Side-chain changes in a minibinder against an MDMPI C-terminal domain-containing protein

Target, an MDMPI C-terminal domain-containing protein from Actinomycetes (possibly a single domain): MLNEAVVHGFDAANAADRPADLDADIAAALISNHLAMLTSPTWEMQRPASAHAIRGTGQTLQWLATDTADDAGAWFVEQRPDGATWQPTTQQADVTVTGPARSLLLTLTRRLPLTDREATDISVDGDTDLAQHWLDNTAHVSG

Starting binder, 93 residues: HLEEKLRRLRYLVLLFFRLLEIYRRLAKIARENGSEKIKEAAKEVKKEARRAAEKVKELIIEILKENEGFDSEQEGMFYAIYDMVAFEEAFIA

Computed backbone of the complex, before any changes:
Amino acid sequence: MLNEAVVHGFDAANAADRPADLDADIAAALISNHLAMLTSPTWEMQRPASAHAIRGTGQTLQWLATDTADDAGAWFVEQRPDGATWQPTTQQADVTVTGPARSLLLTLTRRLPLTDREATDISVDGDTDLAQHWLDNTAHVSG
Amino acid sequence: HLEEKLRRLRYLVLLFFRLLEIYRRLAKIARENGSEKIKEAAKEVKKEARRAAEKVKELIIEILKENEGFDSEQEGMFYAIYDMVAFEEAFIA
């Protein structure tokens, strides 16, 4: 009977059918996978300088999408001494970066600048240098 | 038709990431428990994930070559998808 709960959860994911919805849904999934990879043991082994650079003493970063359905667009990151972590929640953070999911993804992959006024529909509240530090130490565009 | 290709791209991308999630879970269980059945299931899911990744990359190239009317944000999304799928595929290879 466990299969019924899984099937019901999966059916909700099949509702998207428009290019704009596709972009936001895909961007959000990519952001989640990006953070999962950056906080993984594999990342620590293969990119130790990056993994070390995103440790800290409890600094927090909130990434927040403005155009995703329901609660799919929240990523709360904490830079702990033993490694960075993330949760799919919205919390008060040392820096909050808000914008369309596509723009957040392009920013996180360094295809859009964080603070260039001409280039971005991203809003940054708080410790901008912390957000820039994260981007400077986590960029990877090809593998 | 472009619309059909975009719909297929969305499907393949979501399929790839779902297979990747399943693979990571099975691979972890297989390492912890040593089950040969789970190890074999992980290998099959890995093969399917790599097959999906190749189709995503091929379809993105096809879309970009056949269409020149995309703006920079649309192109950026195709490049981001390609790069992230290629990067994740390399991690499971």

The site was mostly helical, covering target residues Leu22 to Met37, Pro41 to Gln46 and Arg102 to Thr109, with loop residues such as Arg111 and Val141 alongside. The binder met it with helices 1 and 3. All structures and binding effects here were predicted by computation, not measured. Each mutant was made from, and compared with, the current lead, initially the starting binder.

A80Y/E88L changed two residues in helix 3. Ala80 had grazed target Leu105 and Arg111, while Glu88 hydrogen-bonded to target Asn33. The mutant was predicted to bind worse and could not be placed reliably. Tyrosine may have been too bulky, though either change could be responsible.

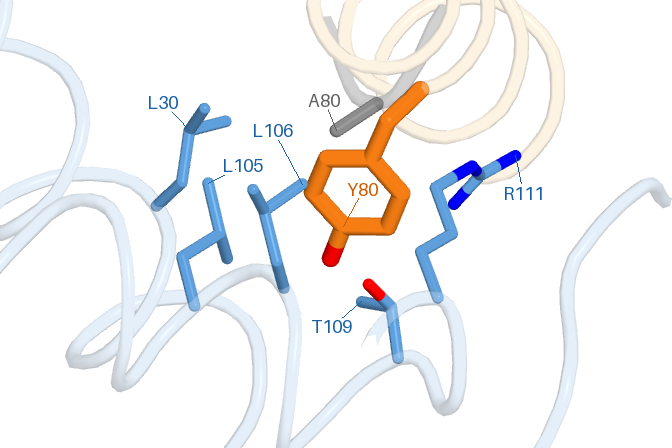
A80Y overlaid on the earlier pose near Leu105 and Arg111, with the old side chain gray, the new one orange and target residues blue. Dashes in these pictures mark polar contacts in a single prediction; the text counts only contacts that most of the models share.

In R18Y/F91S, Arg18 had no lasting target contact, whereas Phe91 lay against target Met37, Thr42, Trp43 and Gln46. The calculation strongly disfavored the pair and left its placement uncertain. A small, polar serine probably could not cover that largely hydrophobic patch.

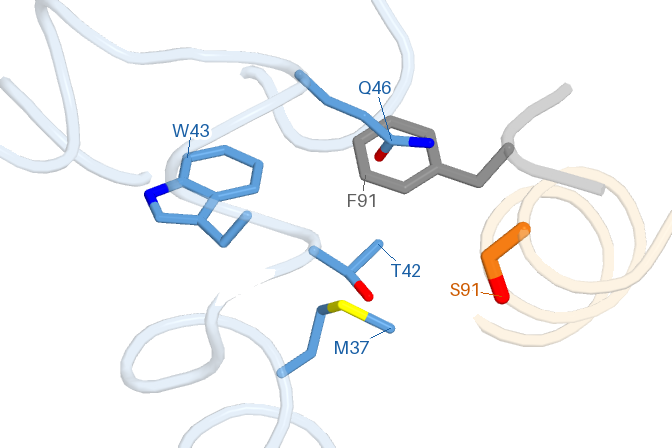
F91S beside target Met37, Thr42, Trp43 and Gln46.

L14D/I81Q/F91M replaced Leu14 and Ile81, both resting on target Ile26, along with Phe91. It was predicted to bind much worse, with no dependable binding geometry. Burying polar groups against Ile26 would plausibly be costly, and the methionine could not be judged separately.

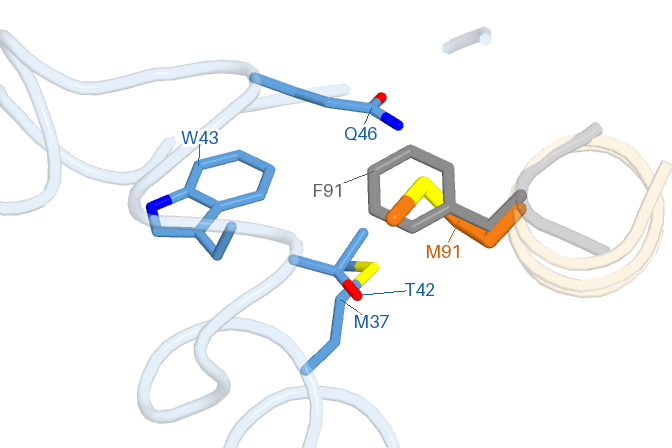
F91M overlaid on the earlier pose near target Met37 and Trp43.

M77Y/D83I altered Met77, which touched target Ala27, Arg102 and Leu105, and Asp83, which formed a salt bridge with target Arg111. These changes were computed to be highly unfavorable, and the pose was unresolved. Isoleucine cannot keep the salt bridge, and a rigid ring may not fit where the flexible methionine did.

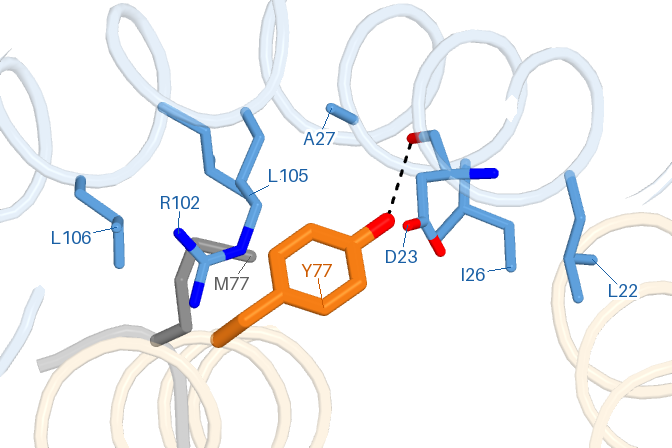
M77Y among target Ala27, Arg102 and Leu105.

R10V/R24E replaced two arginines in helix 1. Arg10 lay along target Leu22 and Ile26 and paired with Asp25, and Arg24 hydrogen-bonded to target Asn33. The mutant was predicted to destabilize the complex and yielded no trustworthy pose. One likely cost was that valine has neither the reach nor the charge to engage Asp25.

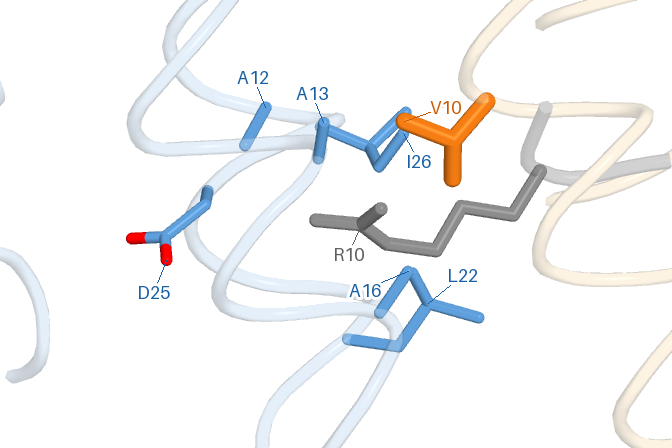
R10V near target Leu22, Asp25 and Ile26.

F17Y/R24H/E88A centered on target Asn33, which Phe17 touched along with Leu30, and to which Arg24 and Glu88 hydrogen-bonded. Predicted binding was about the same, so the lead stayed. Tyr17 kept the old contacts, but both hydrogen bonds disappeared. The binder shifted, adding contacts with target Thr109, Arg111 and Val141 that may have compensated.

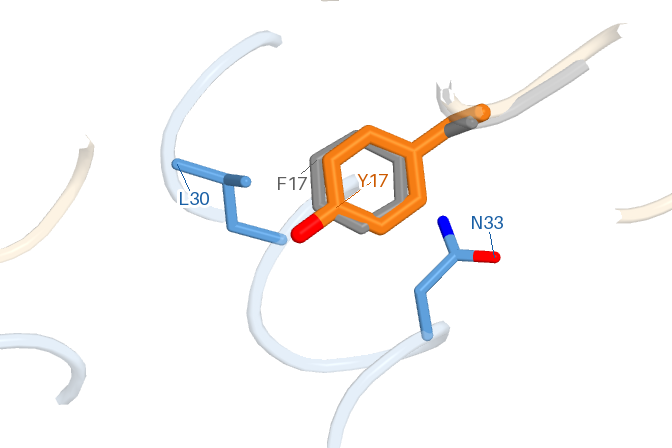
F17Y beside target Leu30 and Asn33, with the old binder overlaid on the new pose.

R10E/E48M/F91L reversed the charge facing target Asp25, changed the noncontacting Glu48 in helix 2, and replaced the ring beside target Trp43. The calculation heavily disfavored it and gave no reliable placement. Repulsion between Glu10 and Asp25 was a plausible cause, although no change was isolated.

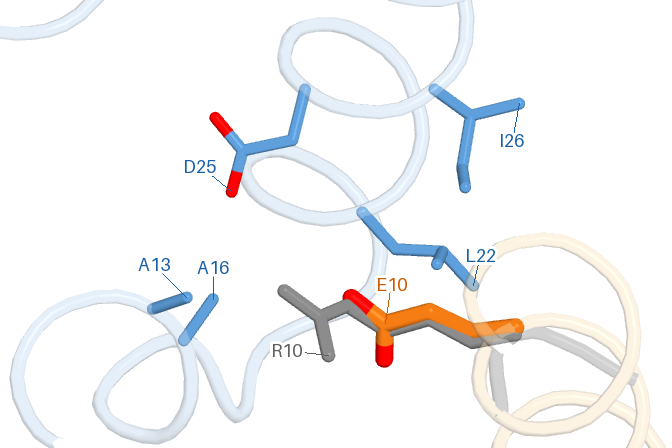
R10E overlaid on the earlier pose near target Asp25 and Ile26.

R18E/F87M combined a change at the noncontacting Arg18 with one at Phe87, which sat against target Met37, Trp43 and His140. The pair was computed to be roughly neutral and was not kept. Met87 retained only Met37, and the shifted binder lost the hydrogen bond from Arg24. Gains from Tyr79 to target Arg111 and from Glu88 to target Met37 perhaps balanced this.

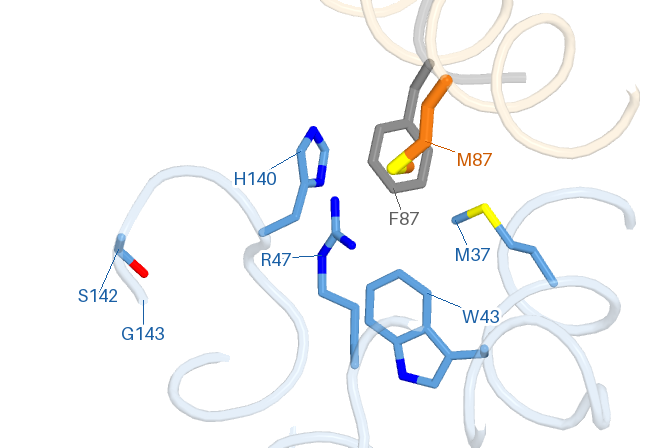
F87M near target Met37, Trp43 and His140.

R18Y/R24S/F87N again changed Arg18 and Phe87, together with Arg24, a partner of target Asn33. It was predicted to bind worse, and its position was uncertain. Since methionine had been tolerated at 87, the polar asparagine may have suited the surface of target Met37 poorly.

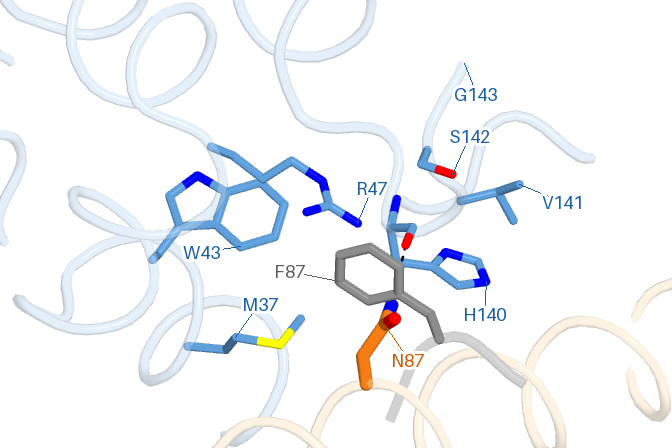
F87N near target Met37, Trp43 and His140.

V13L/F17H/A80V changed Val13, on target Ile26; Phe17, on target Leu30 and Asn33; and Ala80, just reaching target Leu105 and Arg111. The calculation showed no clear preference, leaving the lead in place. His17 preserved its neighbors and Val80 made firmer contact, but Leu13 only brushed target Ile26 and Leu30. Gains and losses may have canceled.

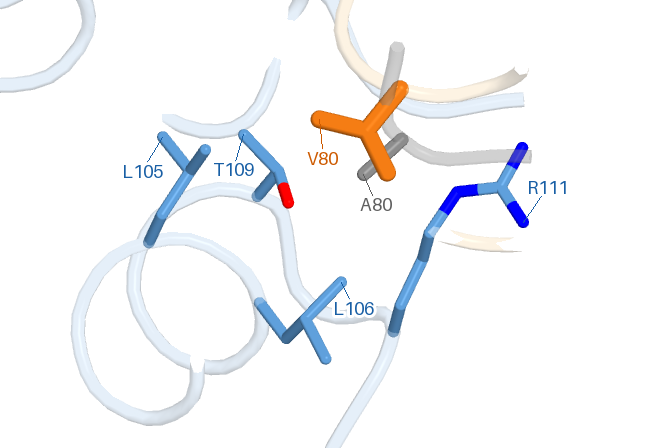
A80V beside target Leu105 and Arg111.

R18M/M77H/F91T replaced the noncontacting Arg18 and the residues lying against target Leu105 (Met77) and Trp43 (Phe91). It was predicted to destabilize the complex severely, and no pose could be trusted. More polar side chains probably weakened the packing at both patches.

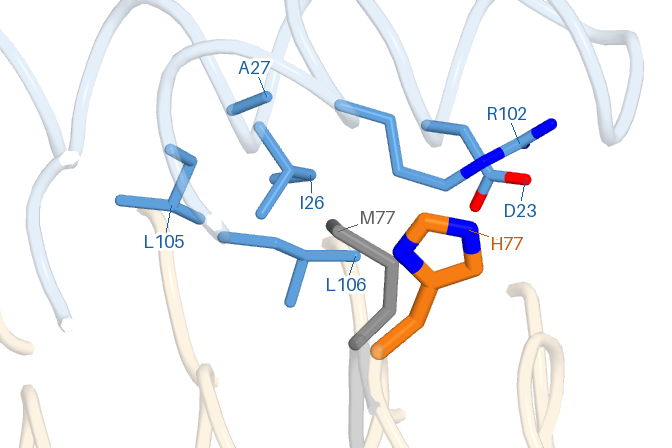
M77H overlaid on the earlier pose near target Ala27, Arg102 and Leu105.

R18S/M77A/F91E revisited those positions and their contacts. The mutant was computed to be very unfavorable, also without a reliable pose. Alanine would likely leave a gap by target Leu105, while glutamate would bring charge against target Met37 and Trp43.

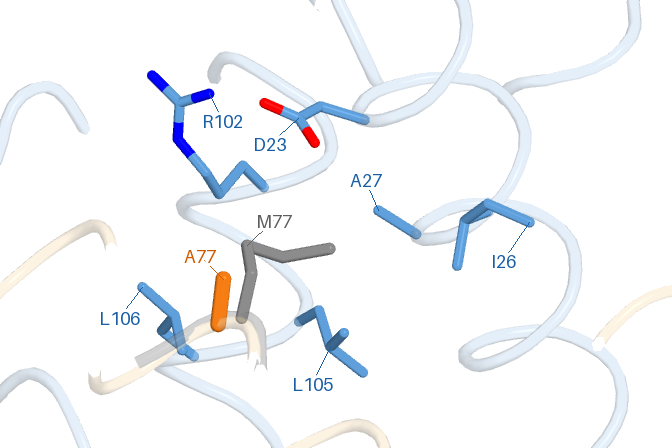
M77A overlaid on the earlier pose near target Ala27, Arg102 and Leu105.

L20V/G76A changed two peripheral residues: Leu20 skimmed target Asn33, and Gly76 skimmed target Leu106 and Arg111. The calculation favored this mutant, which became the current lead. Val20 remained marginal, but Ala76 settled against Leu106, and a shift brought Met84 onto target Thr109. The added methyl group may have filled a small space, and alanine also suits a helix better than glycine.

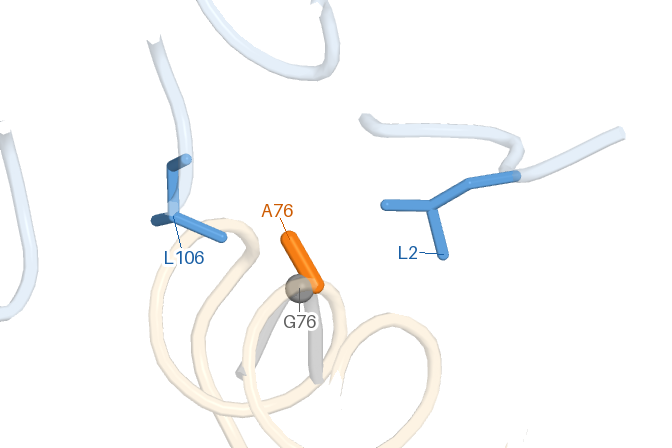
G76A beside target Leu106, with the old binder overlaid on the new pose.

R10V/F70M changed Arg10, still paired with target Asp25, and Phe70, a loop residue without steady contact. Predicted binding was worse. Val10 kept target Ile26 but lost Leu22 and the salt bridge, Met70 made no lasting contact, and the shifted binder lost the hydrogen bond from Arg24. Every replacement of Arg10 had been disfavored, suggesting that its length and charge mattered.

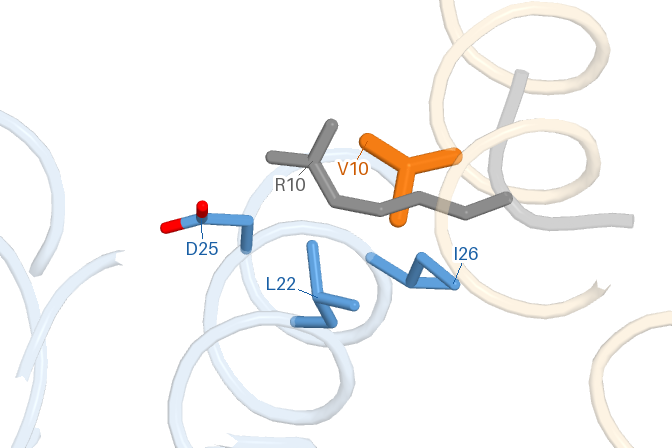
R10V beside target Leu22, Asp25 and Ile26.

F17L/M84L/F87M reworked the center of the interface. Phe17 touched target Leu30 and Asn33; Met84 touched target Leu30, His34, Leu105, Thr109 and His140; and Phe87 touched target Met37, Trp43, His140 and Ser142. The mutant was predicted to bind much better and took over as lead. Leu17 added target Ala29, Leu84 kept all but His140, and Met87 lay against target Met37 and Val141. Binder Val13 also reached target Leu30. The aliphatic set may have let the helices seat better, though no single change could be credited.

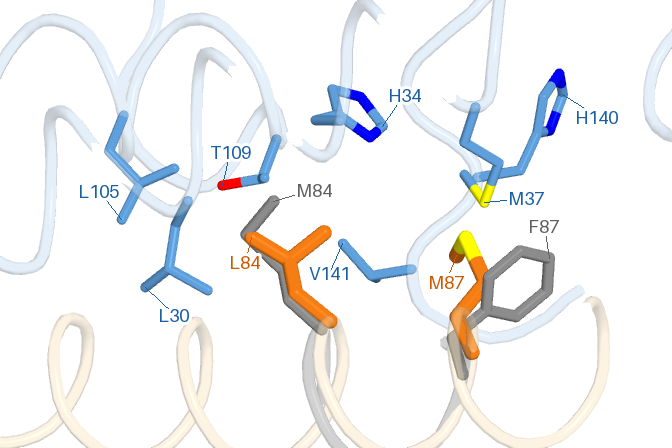
M84L and F87M among target Leu30, His34, Met37, Leu105, Thr109 and Val141.

Q74N/F91L changed Gln74, which grazed target Ala15, and Phe91, then touching target Met37, Thr42, Trp43, Gln46 and Arg47. It was predicted to stabilize the complex and became the current lead. Asn74 touched target Ala20 and hydrogen-bonded to target Arg102, a plausible source of the gain. Leu91 held the old patch except for Arg47. Its earlier poor showing therefore probably reflected the accompanying changes or the different background.

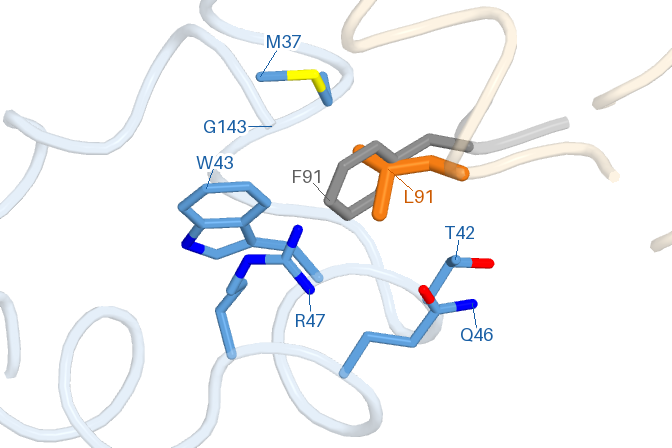
F91L against target Met37, Thr42, Trp43 and Gln46.

A80Q/L84M replaced Ala80, lightly touching target Leu106, Thr109 and Arg111, and Leu84, seated on target Leu30, His34 and Thr109. The calculation disfavored it. Gln80 hydrogen-bonded to Thr109 and Arg111, and Met84 traded Thr109 for target Leu105. However, the binder moved, losing contacts from Val13 to target Leu30, Ala76 to target Arg111 and Glu73 to target Arg102 (a backbone hydrogen bond). The new bonds apparently did not repay that disruption.

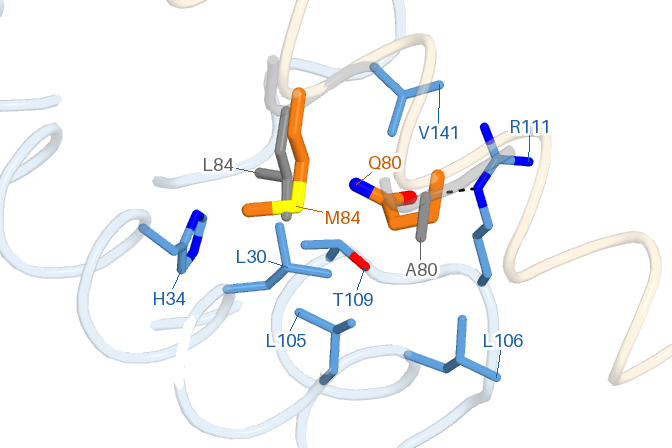
A80Q and L84M near target Leu30, His34, Thr109 and Arg111.

V13I/F70L/Y79D changed Val13, on target Leu30; Phe70, by then on target Pro19; and Tyr79, at the edge of target Arg111. The mutant was computed to be favorable and was carried forward. Ile13 spanned target Ile26 and Leu30, and Asp79 formed a salt bridge with Arg111. These gains presumably outweighed the loss of the Pro19 contact and the backbone hydrogen bond between Glu73 and target Arg102.

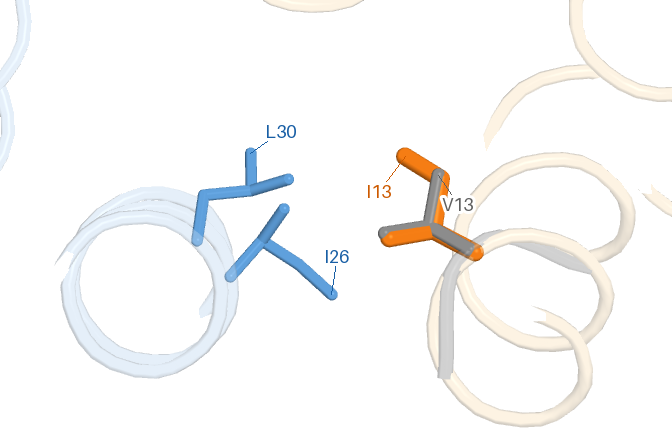
V13I beside target Ile26 and Leu30, with the old binder overlaid on the new pose.

That mutant was the best overall, with a confidently modelled interface and predicted binding far better than the start. It carried V13I/F17L/L20V/F70L/Q74N/G76A/Y79D/M84L/F87M/F91L.

Final binder: HLEEKLRRLRYLILLFLRLVEIYRRLAKIARENGSEKIKEAAKEVKKEARRAAEKVKELIIEILKENEGLDSENEAMFDAIYDLVAMEEALIA

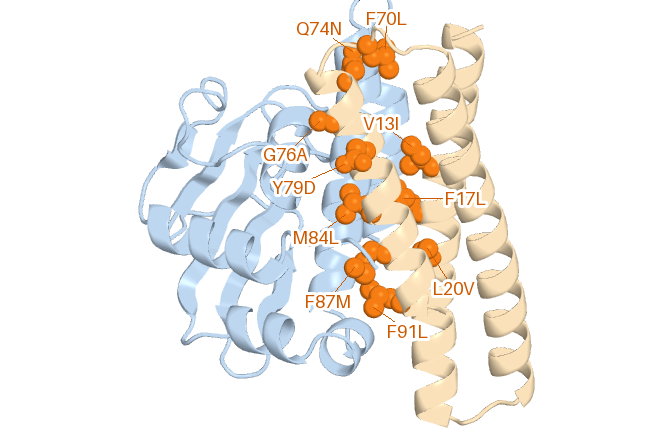
The final complex, with the target pale blue, the binder pale orange and side chains differing from the start as orange spheres.

The predictions favored a largely aliphatic binder face: Ile13, Leu14, Leu17, Ile81 and Leu84 over target Ile26 and Leu30, Met77 against target Leu105, and Met87 and Leu91 over target Met37 and Trp43. Small side chains suited binder positions 76 and 80. Around this core, they favored Arg10 near target Leu22 and Asp25, Glu73 and Asn74 at target Arg102, and Asp79 and Asp83 at target Arg111. The hydrogen bonds from Arg24 and Glu88 to target Asn33 persisted but appeared less essential.

Disfavored mutants included those that replaced Arg10 or Met77, put large residues at 80, or placed polar residues at 14, 81, 87 or 91. Because changes were always tested in combination, these preferences remained inferences about individual positions.